The binder covers a surface of HxlR, a helix-turn-helix transcriptional activator from Bacillota, that runs from two helices across a pair of strands to the loop joining them. The binder is a nanobody, numbered sequentially along its chain rather than by an antibody scheme.

Target sequence: MMAKLHYQEGDCPVLAVQNLIAGKWKLPILSQLSKGTKRFNELQKLLPDISQGILTHQLRELEQDGLVHREVYKEVPPKVEYSLTGIGQSFIPVLQVVCDWGKDYLKNQLKS

Starting nanobody: EVQLVESGGGLVQAGGSLRLSCVASGITSLSIEMAWYRQPPGNERDWVATILDDTLYYADSVKGRFTVSRDNAKNTLYLQMNSLEPEDTATYYCWDDYHEIWGQGTLVTVSS

Predicted starting complex, target first:
């Protein structure tokens, strides 16, 4: 079981955010979910290099940290979907800034 | 290519047990969402059970009698069927949600 976000008074807020979104895939997952609710297999197809086990763990951590909501619809057969929570939605403007910065960074790397 | 092959069907008396297997080939691990369906003679294919990661879902008609499980090392999905009744007579099919494929089916006949 992975540790929950842990911080104390005086801790750097940037470190707290880093711990919240840690891992290679959390930002890409949040980006996809910002575009709408997705099933597991839809996310996996949209992120083709991610392994099934890694996606499972990343989604579980995002749910435990309150950024992603997992909903089970009691249909026959059942349907399970993932979406952003209110807190997860509030992170999207931050993600956009990260994307904009990343575009500039990647453009500079390609000049070499 | 990805293929599903069911086995373990046969003739069994009411009250008996059978264990069905679904072996997946052409992949390195079972998809996160797998399911069992059945088609009684002359009827439509009905949902039986779903395994989504570690969460198990069952149709009301089989709840408490059937158990779905997986063995990722063998790429095999199982359906343990206990307390079988004549109404459980059907061809049982394995479903892979990610690849959207069915197996060929295995016939289960429950005699009184």
């Amino acid at each position: 079981m992975m540790a929950k976000l842990h911080y104390q008074e005086g801790d750097c807020p940037v470190l707290a955010v880093q711990n919240l979104i840690a891992g290679k895939w959390k930002l890409p997952i949040l980006s996809q979910l910002s575009k709408g609710t997705k099933r597991f297999n839809e996310l996996q197809k949209l992120l083709p290099d991610i392994s099934q086990g890694i996606l499972t763990h990343q989604l579980r951590e995002l749910e435990q940290d309150g950024l992603v909501h997992r909903e089970v619809y009691k249909e026959v057969p059942p349907k399970v979907e993932y979406s952003l929570t209110g807190i997860g939605q509030s992170f999207i403007p931050v993600l956009q800034v990260v994307c904009d910065w990343g575009k500039d960074y990647l453009k500079n790397q390609l000049k070499s | 290519e990805v293929q599903l092959v069911e086995s373990g069907g046969g003739l069994v008396q009411a009250g008996g047990s059978l264990r069905l297997s679904c072996v997946a080939s052409g992949i390195t691990s079972l998809s996160i969402e797998m399911a069992w369906y059945r088609q009684p003679p002359g009827n439509e294919r009905d949902w039986v059970a779903t395994i989504l990661d570690d969460t198990l879902y069952y149709a009301d008609s089989v709840k408490g009698r059937f158990t779905v499980s997986r063995d990722n090392a063998k790429n095999t999905l199982y359906l343990q069927m206990n307390s079988l009744e004549p109404e459980d007579t059907a061809t049982y099919y394995c479903w892979d949600d990610y690849h959207e494929i069915w197996g060929q089916g295995t016939l289960v006949t429950v005699s009184s």

Every structure here, and every judgment that a change helped, hurt or preserved binding, was computed rather than measured. All changes were made in the binder, and each trial was compared with the best design up to that point, called the reference. The first reference was the starting nanobody, which the model could not place reliably on the target.

## Trial 1: Y98D

According to the structural model, Y98D decreased binding to the target. It replaced an aromatic ring in CDR3 with a short, negatively charged side chain. Neither version had a dependable pose, so no contacts could explain the decline. Y98 stayed.

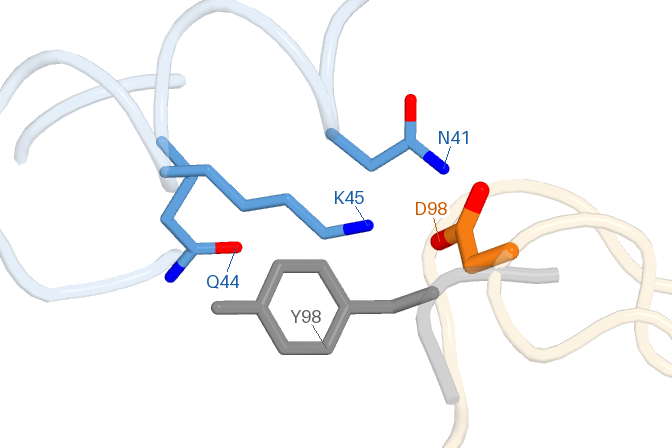
Y98D beside target N41, Q44 and K45, with the old side chain in gray, the new one in orange and the target's residues in blue. These views use one predicted model apiece and draw its polar contacts as dashes; the text counts only contacts that most of the models share.

## Trial 2: S29E

It seemed that S29E, placed in CDR1 of the reference, was favorable to predicted binding. The binder now took up a credible pose, with E29 resting against target Q52. Glutamate's longer reach may have supplied a foothold that serine could not, although there was no trustworthy earlier pose to compare. S29E was carried forward.

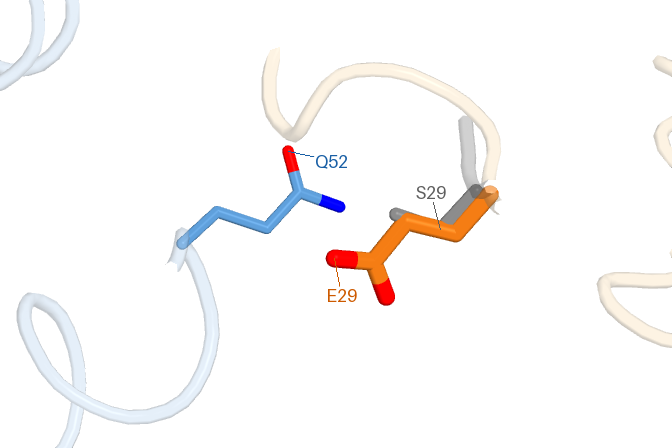
S29E shown with target Q52.

## Trial 3: I32M + L52I + D53E

The computed verdict on I32M + L52I + D53E was improved binding. In CDR1, M32 kept isoleucine's packing against target F40 and Q52 and its backbone hydrogen bond to Q52. In CDR2, I52 lay against target V80, as leucine had.

Position 53, also in CDR2, changed partners. Aspartate had formed a salt bridge with target R60, whereas glutamate paired with target R70 and hydrogen-bonded to target Y82. Binder E29 also gained a hydrogen bond to target Q52. This trial alone could not apportion the credit, and all three changes entered the reference.

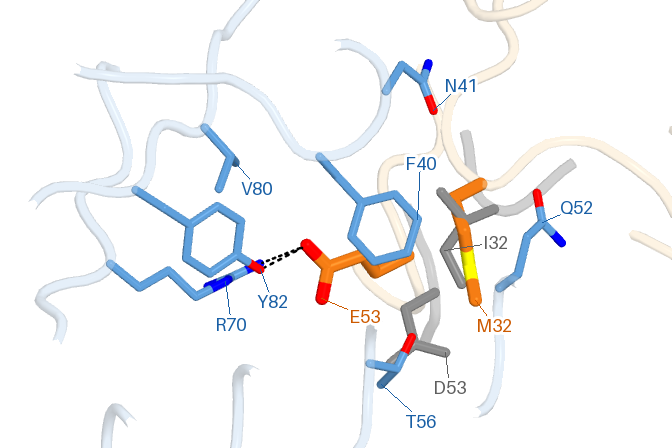
I32M and D53E among target F40, Q52, R70, V80 and Y82.

## Trial 4: E29D + S31D + D97I

In this model, E29D + S31D + D97I appeared to leave the binder far worse at binding the target, with no reliable pose. In the reference, E29 had hydrogen-bonded to target Q52, which its CDR1 neighbor S31 only grazed. D97 in CDR3 had made a salt bridge with target R39 and a hydrogen bond to target N41. Isoleucine can make neither, a plausible cause, but shortening residue 29 or adding charge at 31 could also have mattered. The set was dropped.

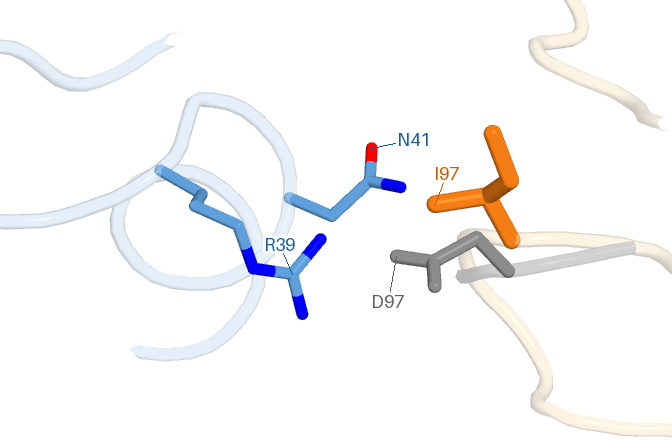
D97I near target R39 and N41, with the variant laid onto the earlier design's pose.

## Trial 5: E33D + T50E + Y57M

I'd call E33D + T50E + Y57M about neutral for predicted binding. In CDR1, D33 preserved glutamate's salt bridge with target R39. In CDR2, T50 had only brushed target P77, while E50 packed against P78, and M57 covered target V72 and P78 as tyrosine had.

Binder I52 also reached target K79, and binder T55 hydrogen-bonded to target R70, yet the extra contacts brought no clear gain. Each change may have been tolerated, or their effects may have cancelled. None was kept.

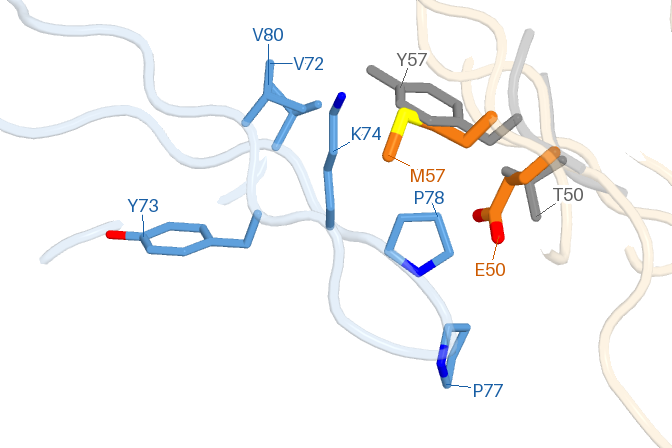
Y57M and T50E beside target V72, K74, P77 and P78.

## Trial 6: S31N

According to the structural model, S31N left binding essentially unaffected. Asparagine, like serine, made only glancing contact with target Q52, and binder E29 lost its packing against that residue at no evident cost. Position 31 probably sat at the margin of the interface. S31 was retained.

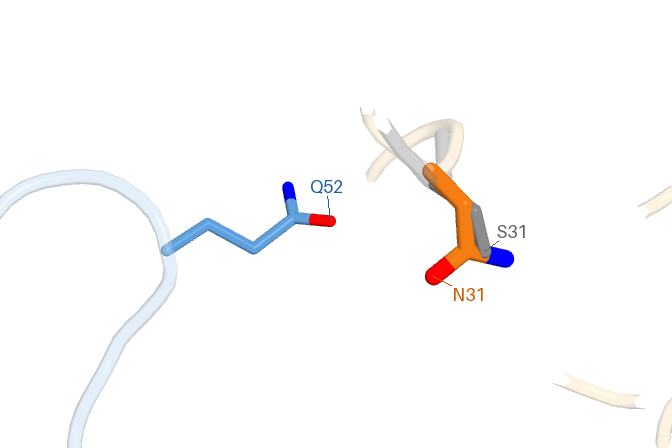
S31N shown with target Q52.

## Trial 7: L30I + E53Q + D97Q

Placed in the reference, L30I + E53Q + D97Q seemed highly unfavorable to predicted binding, and the pose became uncertain. L30 in CDR1 had hydrogen-bonded to target Q52 through its backbone, while E53 and D97 had formed salt bridges with target R70 and R39, respectively. Glutamine can hydrogen-bond but has no charge to offer an arginine. Losing both acids was a likely cause, though the branched isoleucine might also have disturbed CDR1. All three changes were discarded.

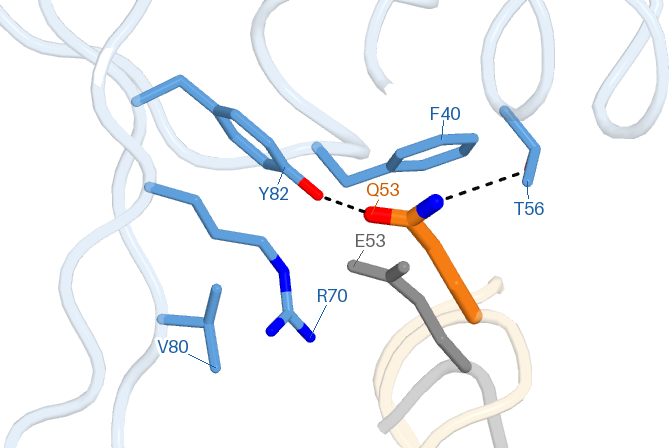
E53Q among target F40, T56, R70, V80 and Y82.

## Trial 8: E53D

The modelled verdict on E53D was reduced binding. This reversal isolated one change from trial 3. Aspartate returned to target R60, giving up the salt bridge with target R70 and the hydrogen bond to target Y82, and binder E29 lost its hydrogen bond to target Q52. Since the charge was unchanged, glutamate's extra methylene probably mattered by letting the carboxylate reach R70 and Y82 together. E53 stayed.

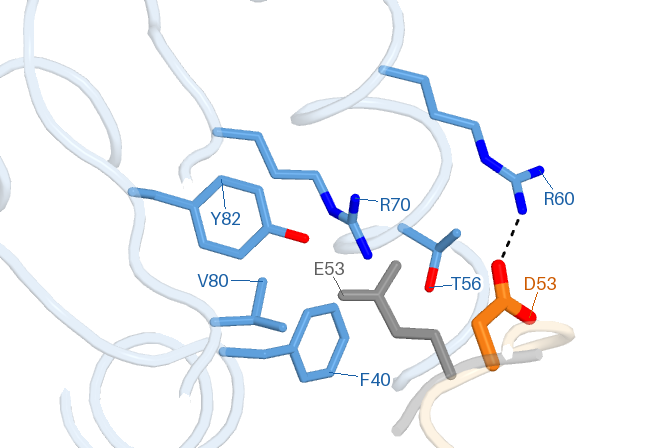
E53D with target R60, R70 and Y82.

## Trial 9: Y98W

In this model, Y98W appeared to make the binder much worse at binding the target. Y98 had packed against target N41, Q44 and K45, with a backbone hydrogen bond to K45. With tryptophan, the model no longer settled on a pose. The larger double ring may have fitted poorly against this helix, but no new contacts were available to confirm that. The change was rejected.

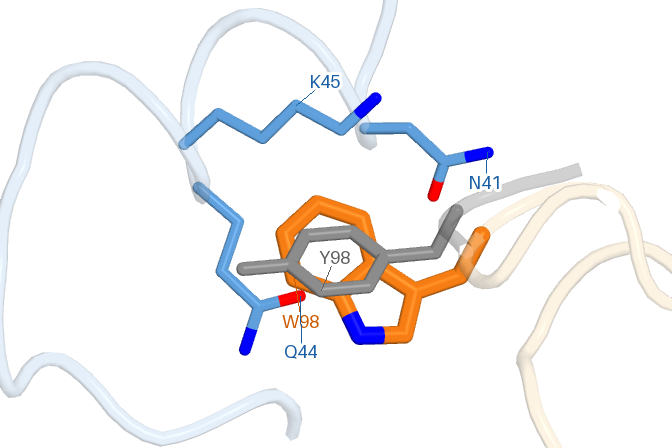
Y98W beside target N41, Q44 and K45.

## Trial 10: Y57F

I'd call Y57F a winner for predicted binding. Phenylalanine kept tyrosine's contacts with target V72 and P78 and added V80, while binder I52 gained packing against target K79. Removing the hydroxyl probably let the ring settle more closely onto this nonpolar patch. Methionine had also covered V72 and P78, but its companion changes prevented a direct comparison. Y57F joined the reference.

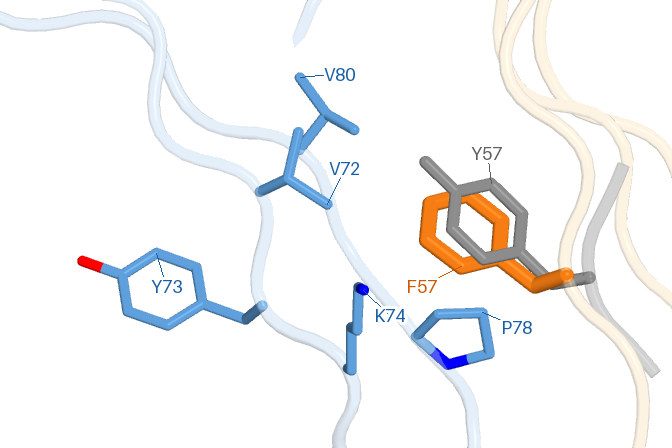
Y57F against target V72, P78 and V80.

## Trial 11: Y98D

According to the structural model, Y98D weakened binding in this newer reference. Aspartate still touched target N41 and formed a salt bridge with target K45, but lost tyrosine's packing against Q44 and K45 and the backbone hydrogen bond.

Elsewhere, binder E100 lost its own salt bridge with K45, binder D97 its hydrogen bond to N41, and framework residue W47 its contact with target P77. The new charge pair apparently could not make up for the ring and the contacts around it. Y98 remained.

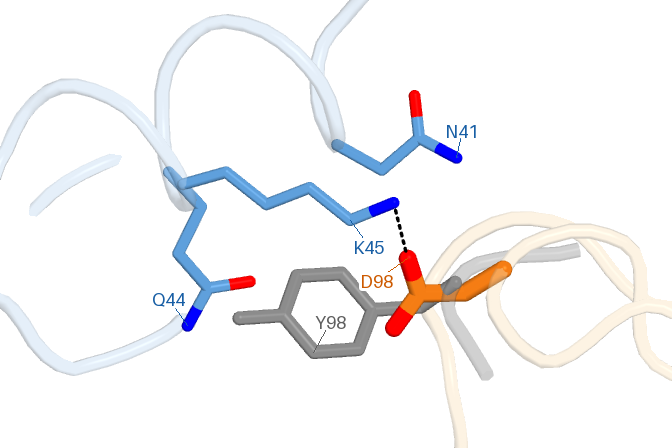
Y98D with target N41, Q44 and K45.

## Trial 12: M32P

It seemed that M32P, introduced into the reference, was unfavorable to modelled binding. Proline still packed against target F40 and Q52, but the backbone hydrogen bond to Q52 disappeared, as did the contact between binder W47 and target P77. Both isoleucine and methionine had supported that bond. Proline lacks an amide hydrogen and restricts the backbone, either of which could explain the loss. M32 was kept.

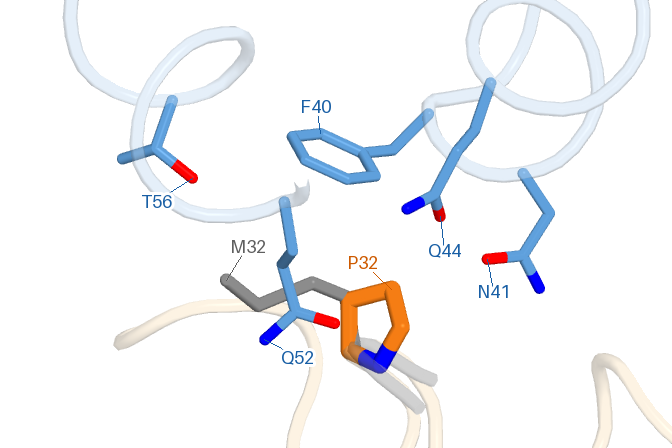
M32P beside target F40 and Q52.

## Trial 13: E33I + F57H + D97L

The predicted verdict on E33I + F57H + D97L was sharply reduced binding, without a credible pose. Binder E33 and D97 had both formed salt bridges with target R39, and both became hydrocarbon side chains. Histidine meanwhile brought a more polar ring to the position that had covered target V72, P78 and V80. Leaving R39 without either acid was a reasonable suspect, though no change was isolated. The reference stood.

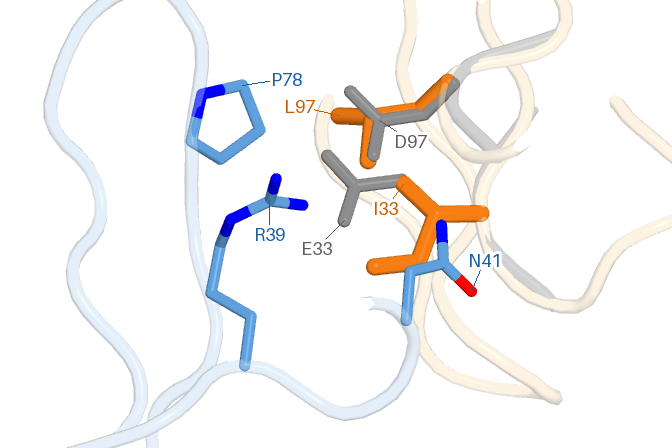
D97L and E33I near target R39, N41 and P78, with the variant laid onto the earlier design's pose.

## Trial 14: Y98W

In this model, Y98W appeared to leave the binder worse at binding, now that F57 was present. This time the pose held, and tryptophan packed against target N41, Q44 and K45, as tyrosine had. However, its backbone no longer hydrogen-bonded to K45, and binder E100 lost its salt bridge there. The bulkier ring may have nudged CDR3 out of position. Tyrosine stayed.

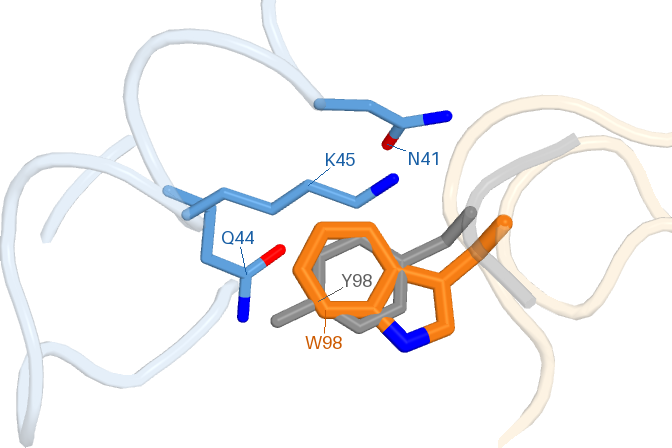
Y98W shown with target N41, Q44 and K45.

## Trial 15: T55L

I'd call T55L a winner for binding, as the model predicted it. In this reference, T55 in CDR2 had hydrogen-bonded to target R70. Leucine gave up that bond and packed against R70 and V72 instead. Arginine has a hydrocarbon stem beneath its charged tip, and covering it along with the nearby valine was probably worth more than an exposed hydrogen bond. T55L was carried forward.

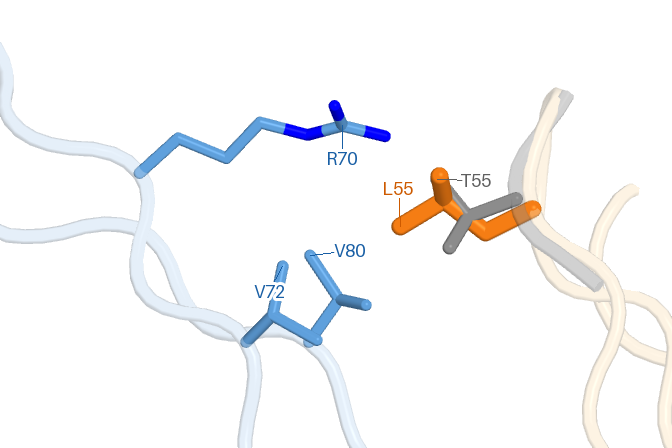
T55L beside target R70, V72 and V80.

## Trial 16: I52P

According to the structural model, I52P greatly decreased binding. Isoleucine had packed against target K79 and V80, while proline retained only V80. Binder T50 lost its contact with target P78, and binder E33 gained one with target N41. These modest shifts did not fully explain so large a drop. Proline may have distorted the CDR2 backbone in a way that leucine and isoleucine did not. I52 remained.

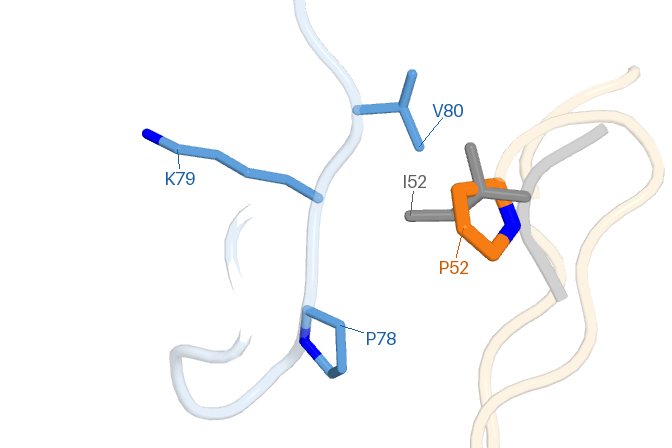
I52P with target P78, K79 and V80.

## Trial 17: Y98D

Placed in the reference that carried L55, Y98D seemed unfavorable to predicted binding. Of tyrosine's contacts, aspartate kept only the one with target N41, and this time it formed no salt bridge with target K45. Binder D97 lost its hydrogen bond to N41, binder E100 its salt bridge with K45, and binder M32 its backbone bond to target Q52. The ring thus appeared to support contacts beyond its own. The change was discarded.

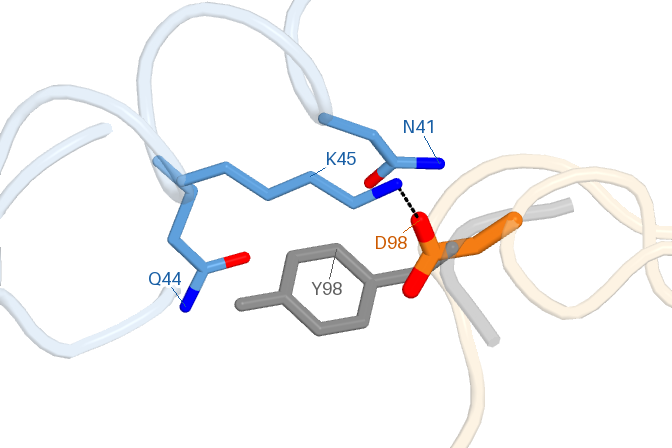
Y98D next to target N41, Q44 and K45.

## Trial 18: Y98F

The computed verdict on Y98F was essentially unchanged binding. Phenylalanine reproduced tyrosine's packing against target N41, Q44 and K45 and the backbone hydrogen bond to K45. Together with the aspartate and tryptophan results, this suggested that a single six-membered ring mattered here and that the hydroxyl was dispensable. The reference kept Y98.

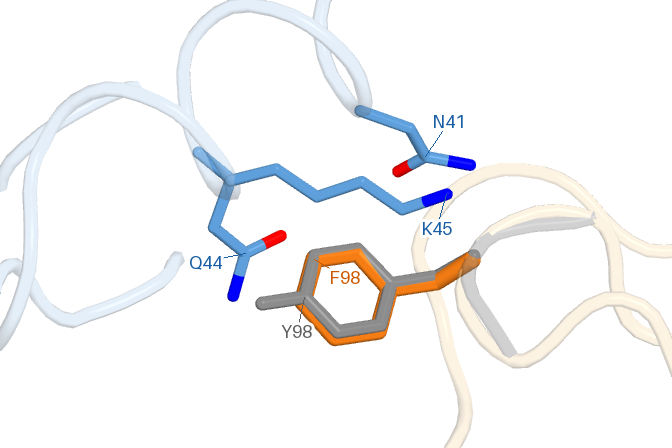
Y98F beside target N41, Q44 and K45.

## The final design and the target's preferences

The best design came from trial 15 and carried S29E + I32M + L52I + D53E + T55L + Y57F. It was predicted to bind far better than the starting nanobody, and its interface was modelled with confidence.

Final nanobody: EVQLVESGGGLVQAGGSLRLSCVASGITELSMEMAWYRQPPGNERDWVATIIEDLLFYADSVKGRFTVSRDNAKNTLYLQMNSLEPEDTATYYCWDDYHEIWGQGTLVTVSS

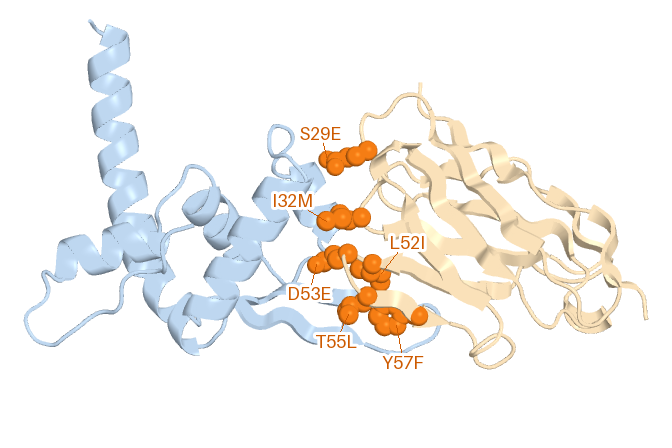
The whole final complex, with the target in pale blue, the binder in pale orange and side chains that differ from the start as orange spheres.

The predictions favored acids facing the target's basic residues. Binder E33 and D97 paired with target R39, and binder E100 with target K45. Binder position 53 did better with glutamate than aspartate, reaching target R70 and Y82. Every variant that replaced D97 lost its pose, although each also carried other changes.

On the target's strands and loop, the predictions favored nonpolar side chains: L55 against target R70 and V72, F57 against V72 and P78, and I52 against K79 and V80, with framework W47 covering V76, P77 and P78. On the helices, they favored tyrosine or phenylalanine at binder position 98, facing target N41, Q44 and K45. Target Q52 was held by the side chain of E29 and the backbones of L30 and M32, with M32 also packing against target F40.

The results argued against proline at binder positions 32 and 52, aspartate or tryptophan at 98, and, less directly, removing the acids that faced R39 and R70. Salt bridges and hydrogen bonds were not automatically predicted to help, and at positions 55 and 98 a well-fitted packing side chain did better.